Mutations of a nanobody against a putative Se/S carrier protein from Cetobacterium

The surface this nanobody covers is formed by two helices, their adjoining loops and a little of a strand. It is rich in asparagines and charged residues, with a few aliphatic side chains among them. It belongs to the target, a putative Se/S carrier protein-like domain-containing protein from Cetobacterium.

Target sequence, possibly one domain of the protein: MNQEIFLLLAAESTHLVMKIEKILLDNNLVVRVIPLPTELKATCGLSVKCNMEDLEIIKKLLKENEVQVDFYKGSKIGFKKEFELLTF

Starting nanobody (VHH, 119 residues): EVKLVESGGGLVQPGGSLRLSCAASGFLSNVYGMGWYRQTPGKQRDLVADIRIKGLALYGDSVKGRFTISRDNTKNTVYLQMNSLKPEDTAVYYCARSIAEEDKTKYYWGQGTQVTVSS

Predicted complex (target, then binder):
């Protein structure tokens, strides 16, 4: 069983999650809206899962669109999930 | 088989200019973006510039205003115009194409071209 590494974007509201999804899909990025992992606890309950390889592009796209969100590196091995807040 | 070939690197004085070219051979479908990254020894590759398939250009903070990315789809070629070069721009510059495959993003990389900015 291999480790899965992914990018997770945690936003303050469902509205902001949907805005992020649209921005990323309009730029043909791989995007999935998923329930916010319980390890992170947020009020909106949704998050955006992306490929870690796209981190730098996503950072610049969201900066150009003036979107503030928390970026996490997600790691999954079997059923164990870990999240690391990324700072820039 | 796809190959990305960079050209245009070299030695230039501070304040000078260079134009990098990246030609792709072979067919790539589902290309999201085309760009340039750079790397100094012992460090990770940094984004320099990316042009989205729909035309939006994105730049690293340290090069914005000095570098311009462009493309010629008829020649399957991406260009990086580098103006007002500084010694800190010295690096190996790699071109890249990003592609969606299934639920993953795959990056194709060139072999790199050296840019040296020194008096």
């Amino acid at each position: 069983m291999n480790q899965e590494i992914f990018l997770l974007l945690a936003a303050e509201s469902t509205h902001l999650v949907m805005k992020i999804e649209k921005i990323l899909l309009d730029n043909n990025l791989v995007v999935r809206v998923i329930p916010l992992p319980t390890e992170l606890k947020a009020t909106c309950g949704l998050s955006v899962k992306c490929n870690m390889e796209d981190l730098e592009i996503i950072k610049k796209l969201l900066k150009e669109n003036e979107v503030q969100v928390d970026f996490y590196k997600g790691s999954k091995i079997g059923f164990k999930k870990e999240f690391e807040l990324l700072t820039f | 088989e796809v190959k990305l070939v960079e050209s245009g690197g070299g030695l230039v004085q501070p304040g000078g200019s260079l134009r990098l070219s990246c030609a792709a051979s072979g067919f790539l479908s589902n290309v999201y973006g085309m760009g340039w990254y750079r790397q100094t020894p012992g460090k990770q590759r940094d984004l320099v510039a990316d042009i989205r398939i729909k035309g939006l250009a994105l730049y690293g903070d340290s090069v914005k205003g000095r570098f311009t990315i462009s493309r010629d789809n008829t020649k399957n070629t991406v260009y990086l115009q580098m103006n007002s070069l500084k010694p800190e721009d010295t690096a190996v510059y790699y071109c890249a194409r990003s592609i969606a495959e299934e639920d993953k993003t795959k990056y194709y990389w060139g072999q790199g071209t050296q840019v040296t900015v020194s008096s």

All structures here, and all verdicts on whether binding rises, falls or holds, come from computation rather than measurement. Numbering is sequential along each chain and follows no antibody scheme. Each variant is made from, and compared with, the parent sequence, meaning the best design so far.

1. Y32R replaces a CDR1 tyrosine that rests against target Asn28 and Leu29. The mutation is predicted to be tolerated, with no gain, so the parent sequence stands. Arginine keeps only the Asn28 contact, while binder Ile53 and Lys54 also reach that residue, perhaps compensating for the lost ring.

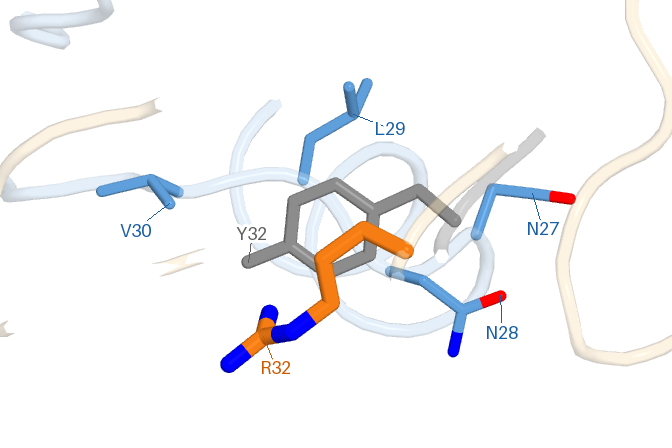
Y32R beside target Asn27 to Val30, with the old side chain gray, the new one orange and target residues blue. The close-ups each come from a single predicted structure, whose polar contacts are dashed; the text goes by what most predictions agree on, which may be fewer bonds.

2. L58T, D103V and T105Y come together. In CDR2, Leu58 lies against target Lys60 and Leu61; in CDR3, the Asp103 backbone hydrogen-bonds to target Asn51, and Thr105 to target Asn51 and Asp54. Predicted to be damaging, the set is dropped. The variant cannot be placed reliably on the target, so no single mutation can be blamed.

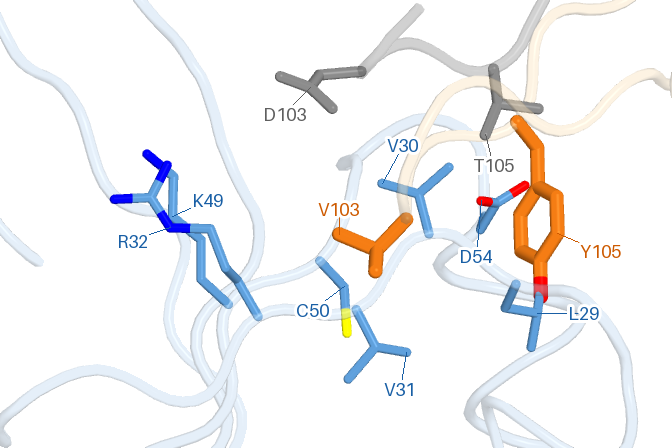
T105Y and D103V, laid onto the parent's pose, near target Val30, Arg32 and Asp54.

3. L56K changes a CDR2 leucine that only grazes target Asn27 and Leu61, and E102G a CDR3 glutamate with no lasting contact. The pair is predicted to be advantageous and enters the parent sequence. Lys56 lies along target Leu61 and forms a salt bridge with target Glu64, which binder Lys64 gives up. Binder Arg52 gains a hydrogen bond to the target backbone as binder Tyr107 loses one. Lysine plausibly suits this spot by offering both a hydrocarbon stem and a charged tip, although Gly102, still without a steady contact, may contribute through loop shape.

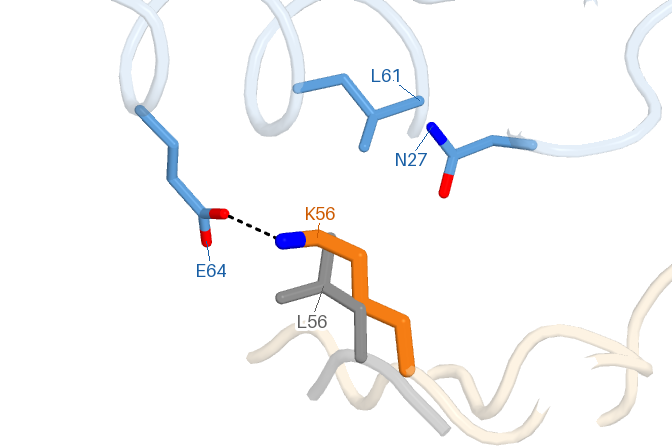
L56K with target Asn27, Leu61 and Glu64.

4. Y107H alters a CDR3 tyrosine that leans on target Glu53 and hydrogen-bonds to target Asp54. The predicted effect is neutral, and tyrosine stays. Histidine keeps the Glu53 contact but loses the bond, while binder Thr105 adds contacts with target Asn51 and Glu53. A ring may matter more here than the hydroxyl.

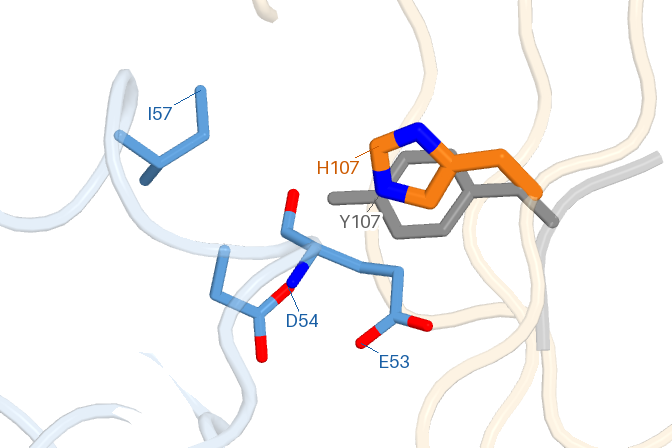
Y107H with target Glu53, Asp54 and Ile57.

5. L58N puts an amide in place of the CDR2 leucine, which now sits against target Ile57 and Leu61. This is predicted to be severely damaging and is discarded. No dependable model of the complex emerges. Since asparagine is close to leucine in size, the likely cause is a polar group facing two aliphatic side chains.

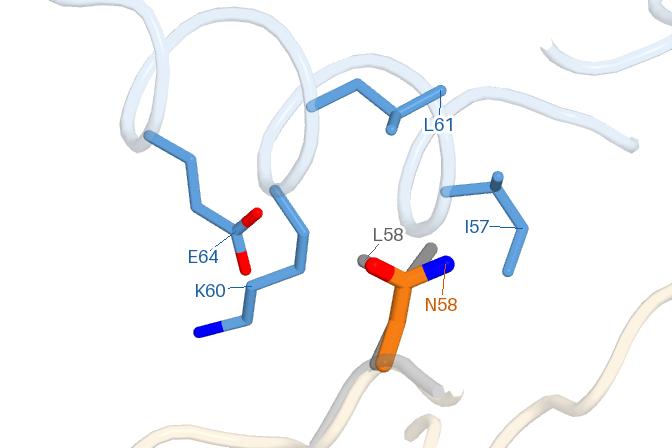
L58N, laid onto the parent's pose, with target Ile57, Lys60, Leu61 and Glu64.

6. I53Q exchanges a CDR2 isoleucine that touches target Asn28. Glutamine is predicted to be tolerated and is not adopted. It preserves the contact and adds a hydrogen bond to Asn28, which may do little more than replace bonds to water.

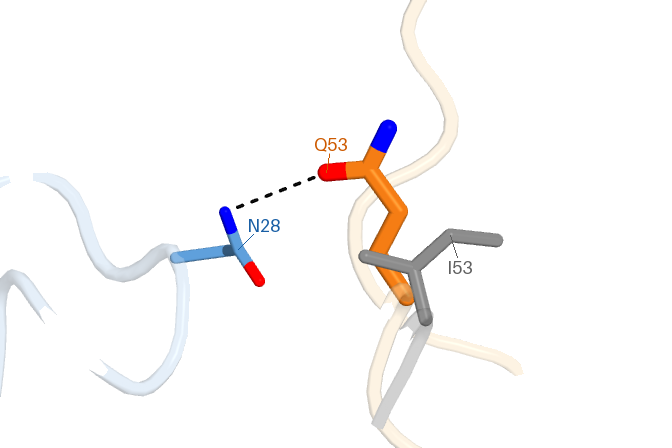
I53Q with target Asn28.

7. R52L and K104W remove two positive charges. Arg52 of CDR2 contacts target Asn27 and hydrogen-bonds to its backbone, while Lys104 of CDR3 forms a salt bridge with target Glu4. Severe damage is predicted, and the parent sequence is retained. The binding geometry becomes uncertain. Neither new side chain can make those polar interactions, so either loss could be responsible.

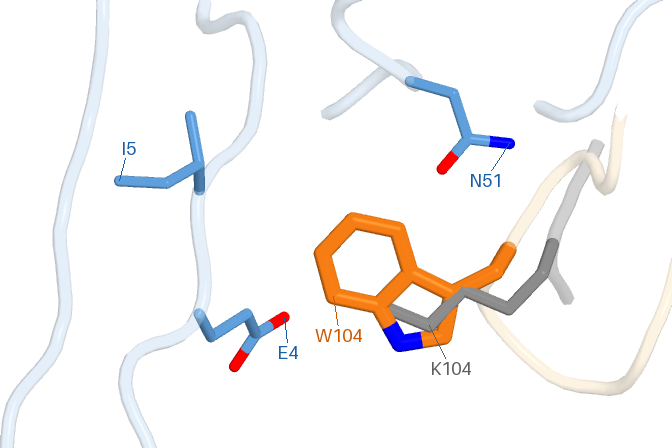
K104W with target Glu4, Ile5 and Asn51.

8. I53L, D103L and T105S are combined. Binder Ile53 touches target Asn28, the binder Asp103 backbone bonds to target Asn51, and binder Thr105 bonds to target Asn51 and Asp54. The combination is predicted to be advantageous and is carried forward. Leu53 keeps its contact, Leu103 keeps the backbone bond and adds packing against target Arg32, and Ser105 meets Asn51 with a backbone hydrogen bond. Binder Lys54 and Tyr107 regain bonds to the target backbone. The loops may settle more comfortably, but the credit belongs to the set.

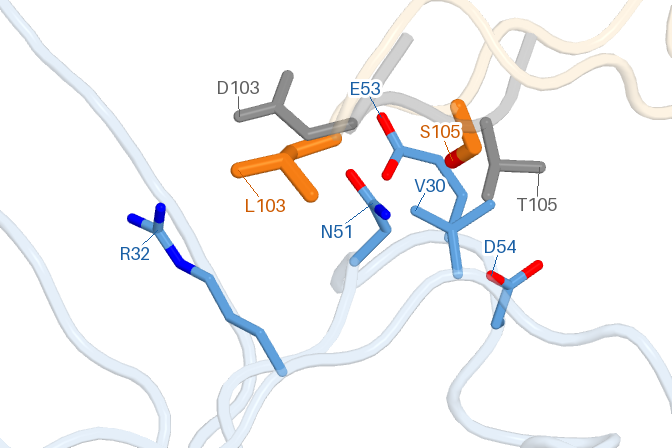
T105S and D103L with target Arg32, Asn51 and Asp54.

9. L58Q, Y59N and Y107W alter, respectively, the leucine on target Ile57 and Leu61, a CDR2 tyrosine whose backbone bonds to target Lys60, and the tyrosine bonded to target Glu53 and Asp54. Together they are predicted to be highly damaging, and none is kept. The modelled placement is unreliable. Another amide at position 58 could be enough to explain this, as variant 5 suggests.

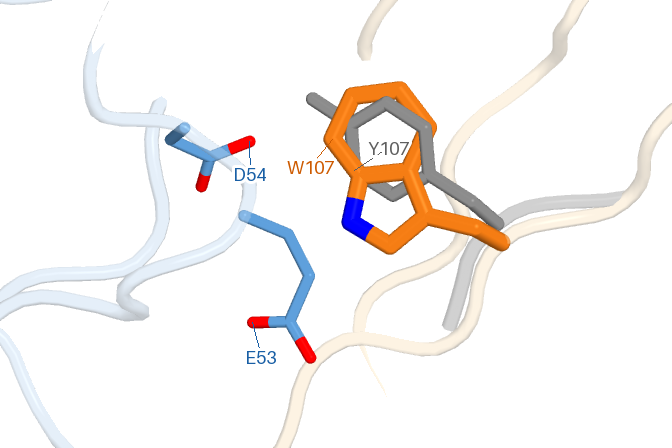
Y107W, laid onto the parent's pose, with target Glu53 and Asp54.

10. S105N and Y107R change the serine on target Asn51 and the tyrosine on target Glu53 and Asp54. The pair is set aside, as its predicted effect is damaging. Yet Asn105 keeps the serine's contacts, and Arg107 forms salt bridges with both acids. The contacts do not explain the loss, and they show that added salt bridges need not improve a design.

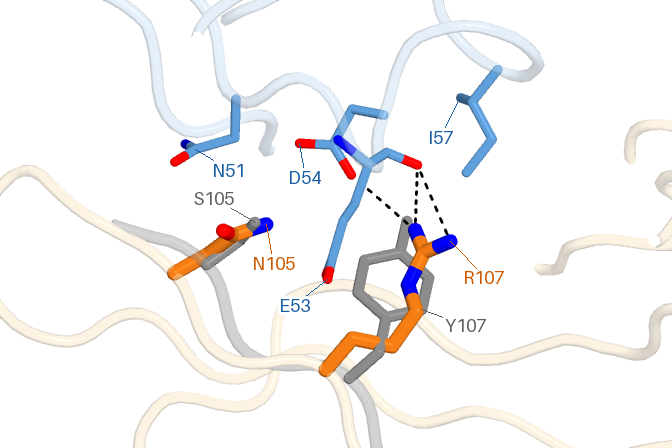
Y107R and S105N with target Asn51, Glu53 and Asp54.

11. K54N replaces a CDR2 lysine bonded to the backbone of target Asp26, and Y107S removes the ring beside target Glu53 and Asp54. These mutations are predicted to be damaging and go no further. Asn54 keeps the bond and adds others to target Asn27 and Asn28, whereas Ser107 scarcely reaches Glu53. The missing tyrosine seems the likelier cause.

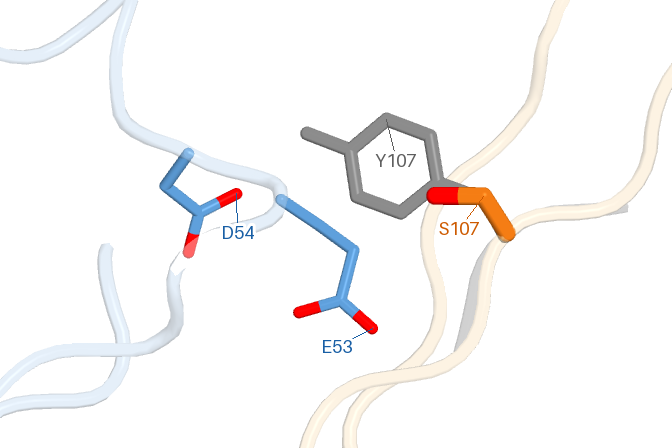
Y107S with target Glu53 and Asp54.

12. D50Y enlarges a CDR2 aspartate that abuts target Ile57. The mutation is predicted to be strongly damaging, so aspartate remains. Tyrosine still touches Ile57, but binder Arg52 and Lys54 lose their bonds to the target backbone, with Arg52 bonding to the side chain of target Asn27 instead. The ring probably crowds its neighbours out of position.

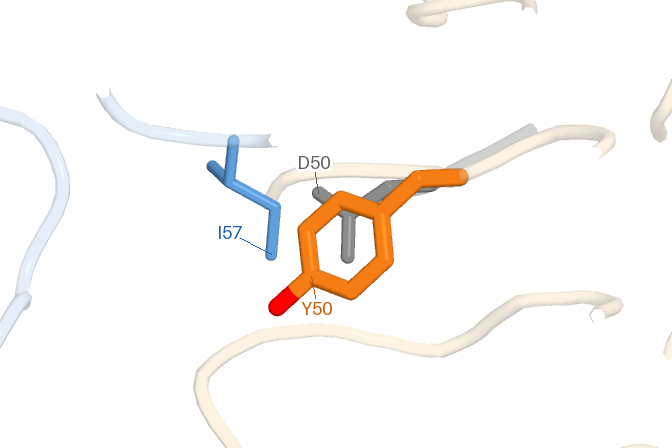
D50Y with target Ile57.

13. L58K, A100I and L103W affect the leucine on target Ile57 and Leu61, a CDR3 alanine that brushes target Val30, and the leucine on target Arg32. The prediction is one of severe damage, leaving the parent sequence unchanged. No convincing arrangement of the complex is found. A charge against the aliphatic patch is a plausible cause, though added bulk in CDR3 may contribute.

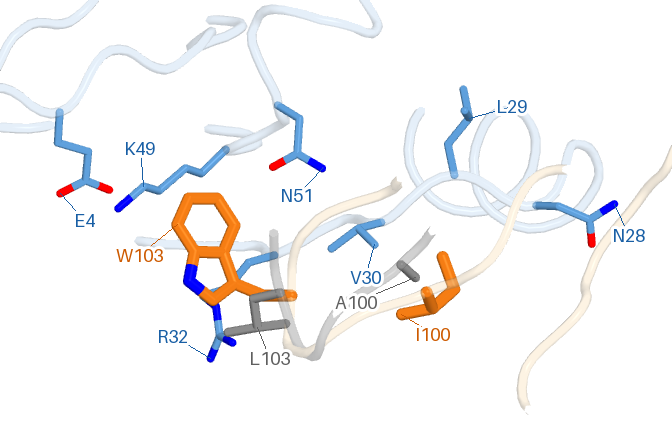
L103W and A100I with target Val30, Arg32 and Asn51.

14. Y32V shortens the CDR1 tyrosine, which by now touches target Asn28, Leu29 and Val30 and hydrogen-bonds to target Asp54. Valine is predicted to be advantageous and joins the parent sequence. It touches only Asn28. Binder Ser105 picks up a bond to Asp54, while binder Tyr107 loses its bond to the backbone of target Glu53. The contacts alone do not explain the gain; a compact residue may fit more easily than tyrosine or arginine.

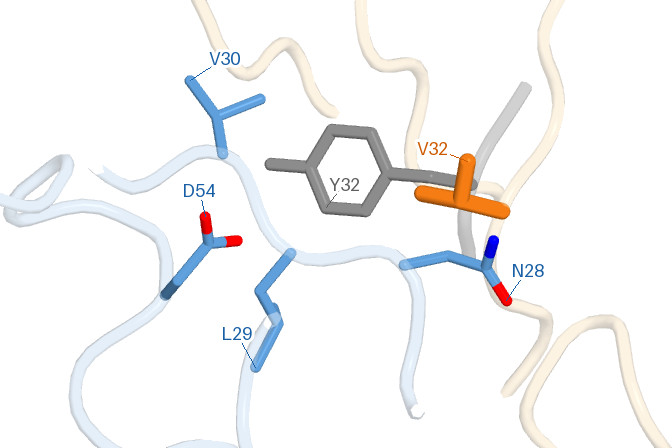
Y32V with target Asn28, Leu29, Val30 and Asp54.

15. R52M, S105D and Y107V replace three hydrogen-bonding residues: the arginine on target Asn27 and Ile57, the serine on target Asn51 and Asp54, and the tyrosine on target Glu53 and Asp54. Predicted to be very damaging, the variant is abandoned. Its position on the target is unresolved. Lost hydrogen bonds and a new negative charge beside Asp54 could both play a part.

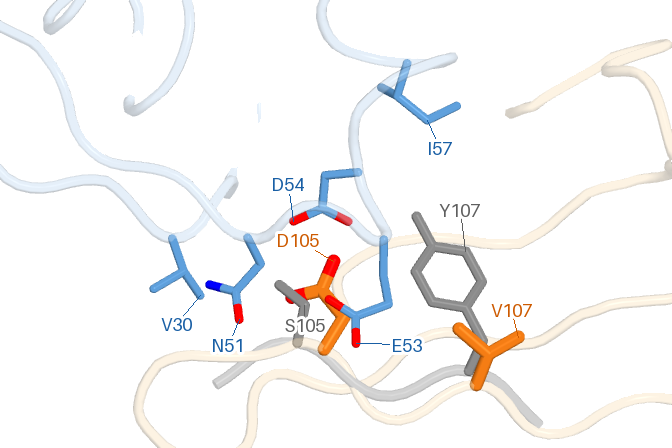
S105D and Y107V, laid onto the parent's pose, with target Asn51, Glu53 and Asp54.

16. L53K puts a charge in place of the CDR2 leucine touching target Asn28. Predicted binding is essentially unchanged, and leucine is kept. Lysine makes the same contact, as isoleucine and glutamine do, which suggests a permissive, partly exposed position.

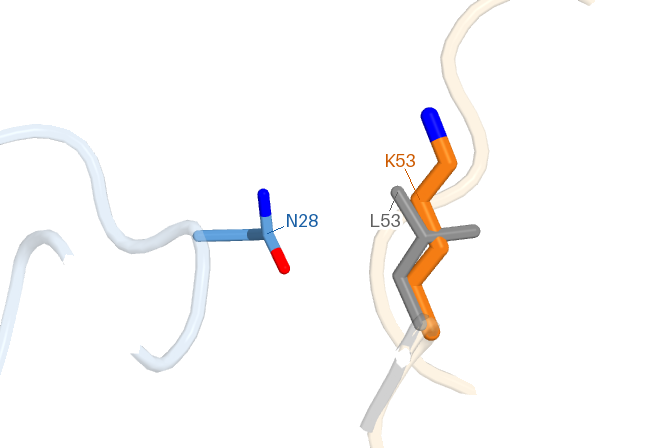
L53K with target Asn28.

17. L103D restores the starting aspartate where leucine rests on target Arg32 and bonds through its backbone to target Asn51. The reversal is predicted to be tolerated, and the parent sequence stands. The Arg32 contact disappears but the backbone bond survives, so the side chain seems secondary. With position 53 also permissive, this hints that T105S matters in variant 8, though it is never tested alone.

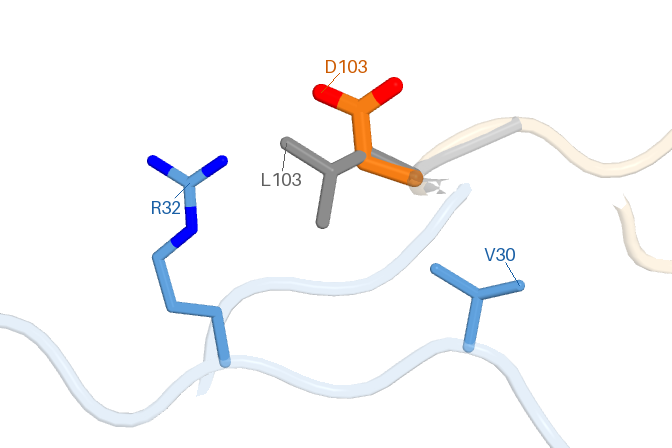
L103D with target Val30 and Arg32.

The best design overall is variant 14, which carries Y32V, I53L, L56K, E102G, D103L and T105S. It is predicted to be far better than the start, and its interface is modelled with confidence.

Final sequence: EVKLVESGGGLVQPGGSLRLSCAASGFLSNVVGMGWYRQTPGKQRDLVADIRLKGKALYGDSVKGRFTISRDNTKNTVYLQMNSLKPEDTAVYYCARSIAEGLKSKYYWGQGTQVTVSS

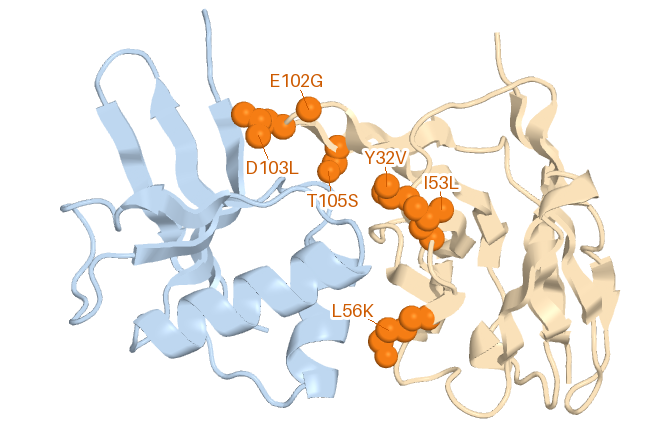
The final complex, with the target pale blue, the binder pale orange and side chains that differ from the start as orange spheres.

The predictions favor a binder that covers target Ile57 and Leu61 with leucine at position 58 and surrounds that patch with complementary charges: binder Lys56 for target Glu64, and framework Asp61 for target Lys60 and Lys63. Framework Leu47 adds packing against target Glu56 and Ile57, although neither framework residue is varied. Nearby, they favor the small Asp50 and an Arg52 that bonds to the backbone of target Asn27. Binder position 32 does best with compact valine, 105 with a small hydroxyl side chain beside target Asn51 and Asp54, and 107 with tyrosine or histidine against target Glu53. Binder positions 53 and 103 leave room for choice.

The clearest things to avoid in the binder are a polar residue at 58 and a bulky ring at 50. On the weaker evidence of combined mutations, the predictions also favor keeping hydrophobic replacements away from Arg52, larger or charged side chains away from 105, and non-aromatic ones away from 107.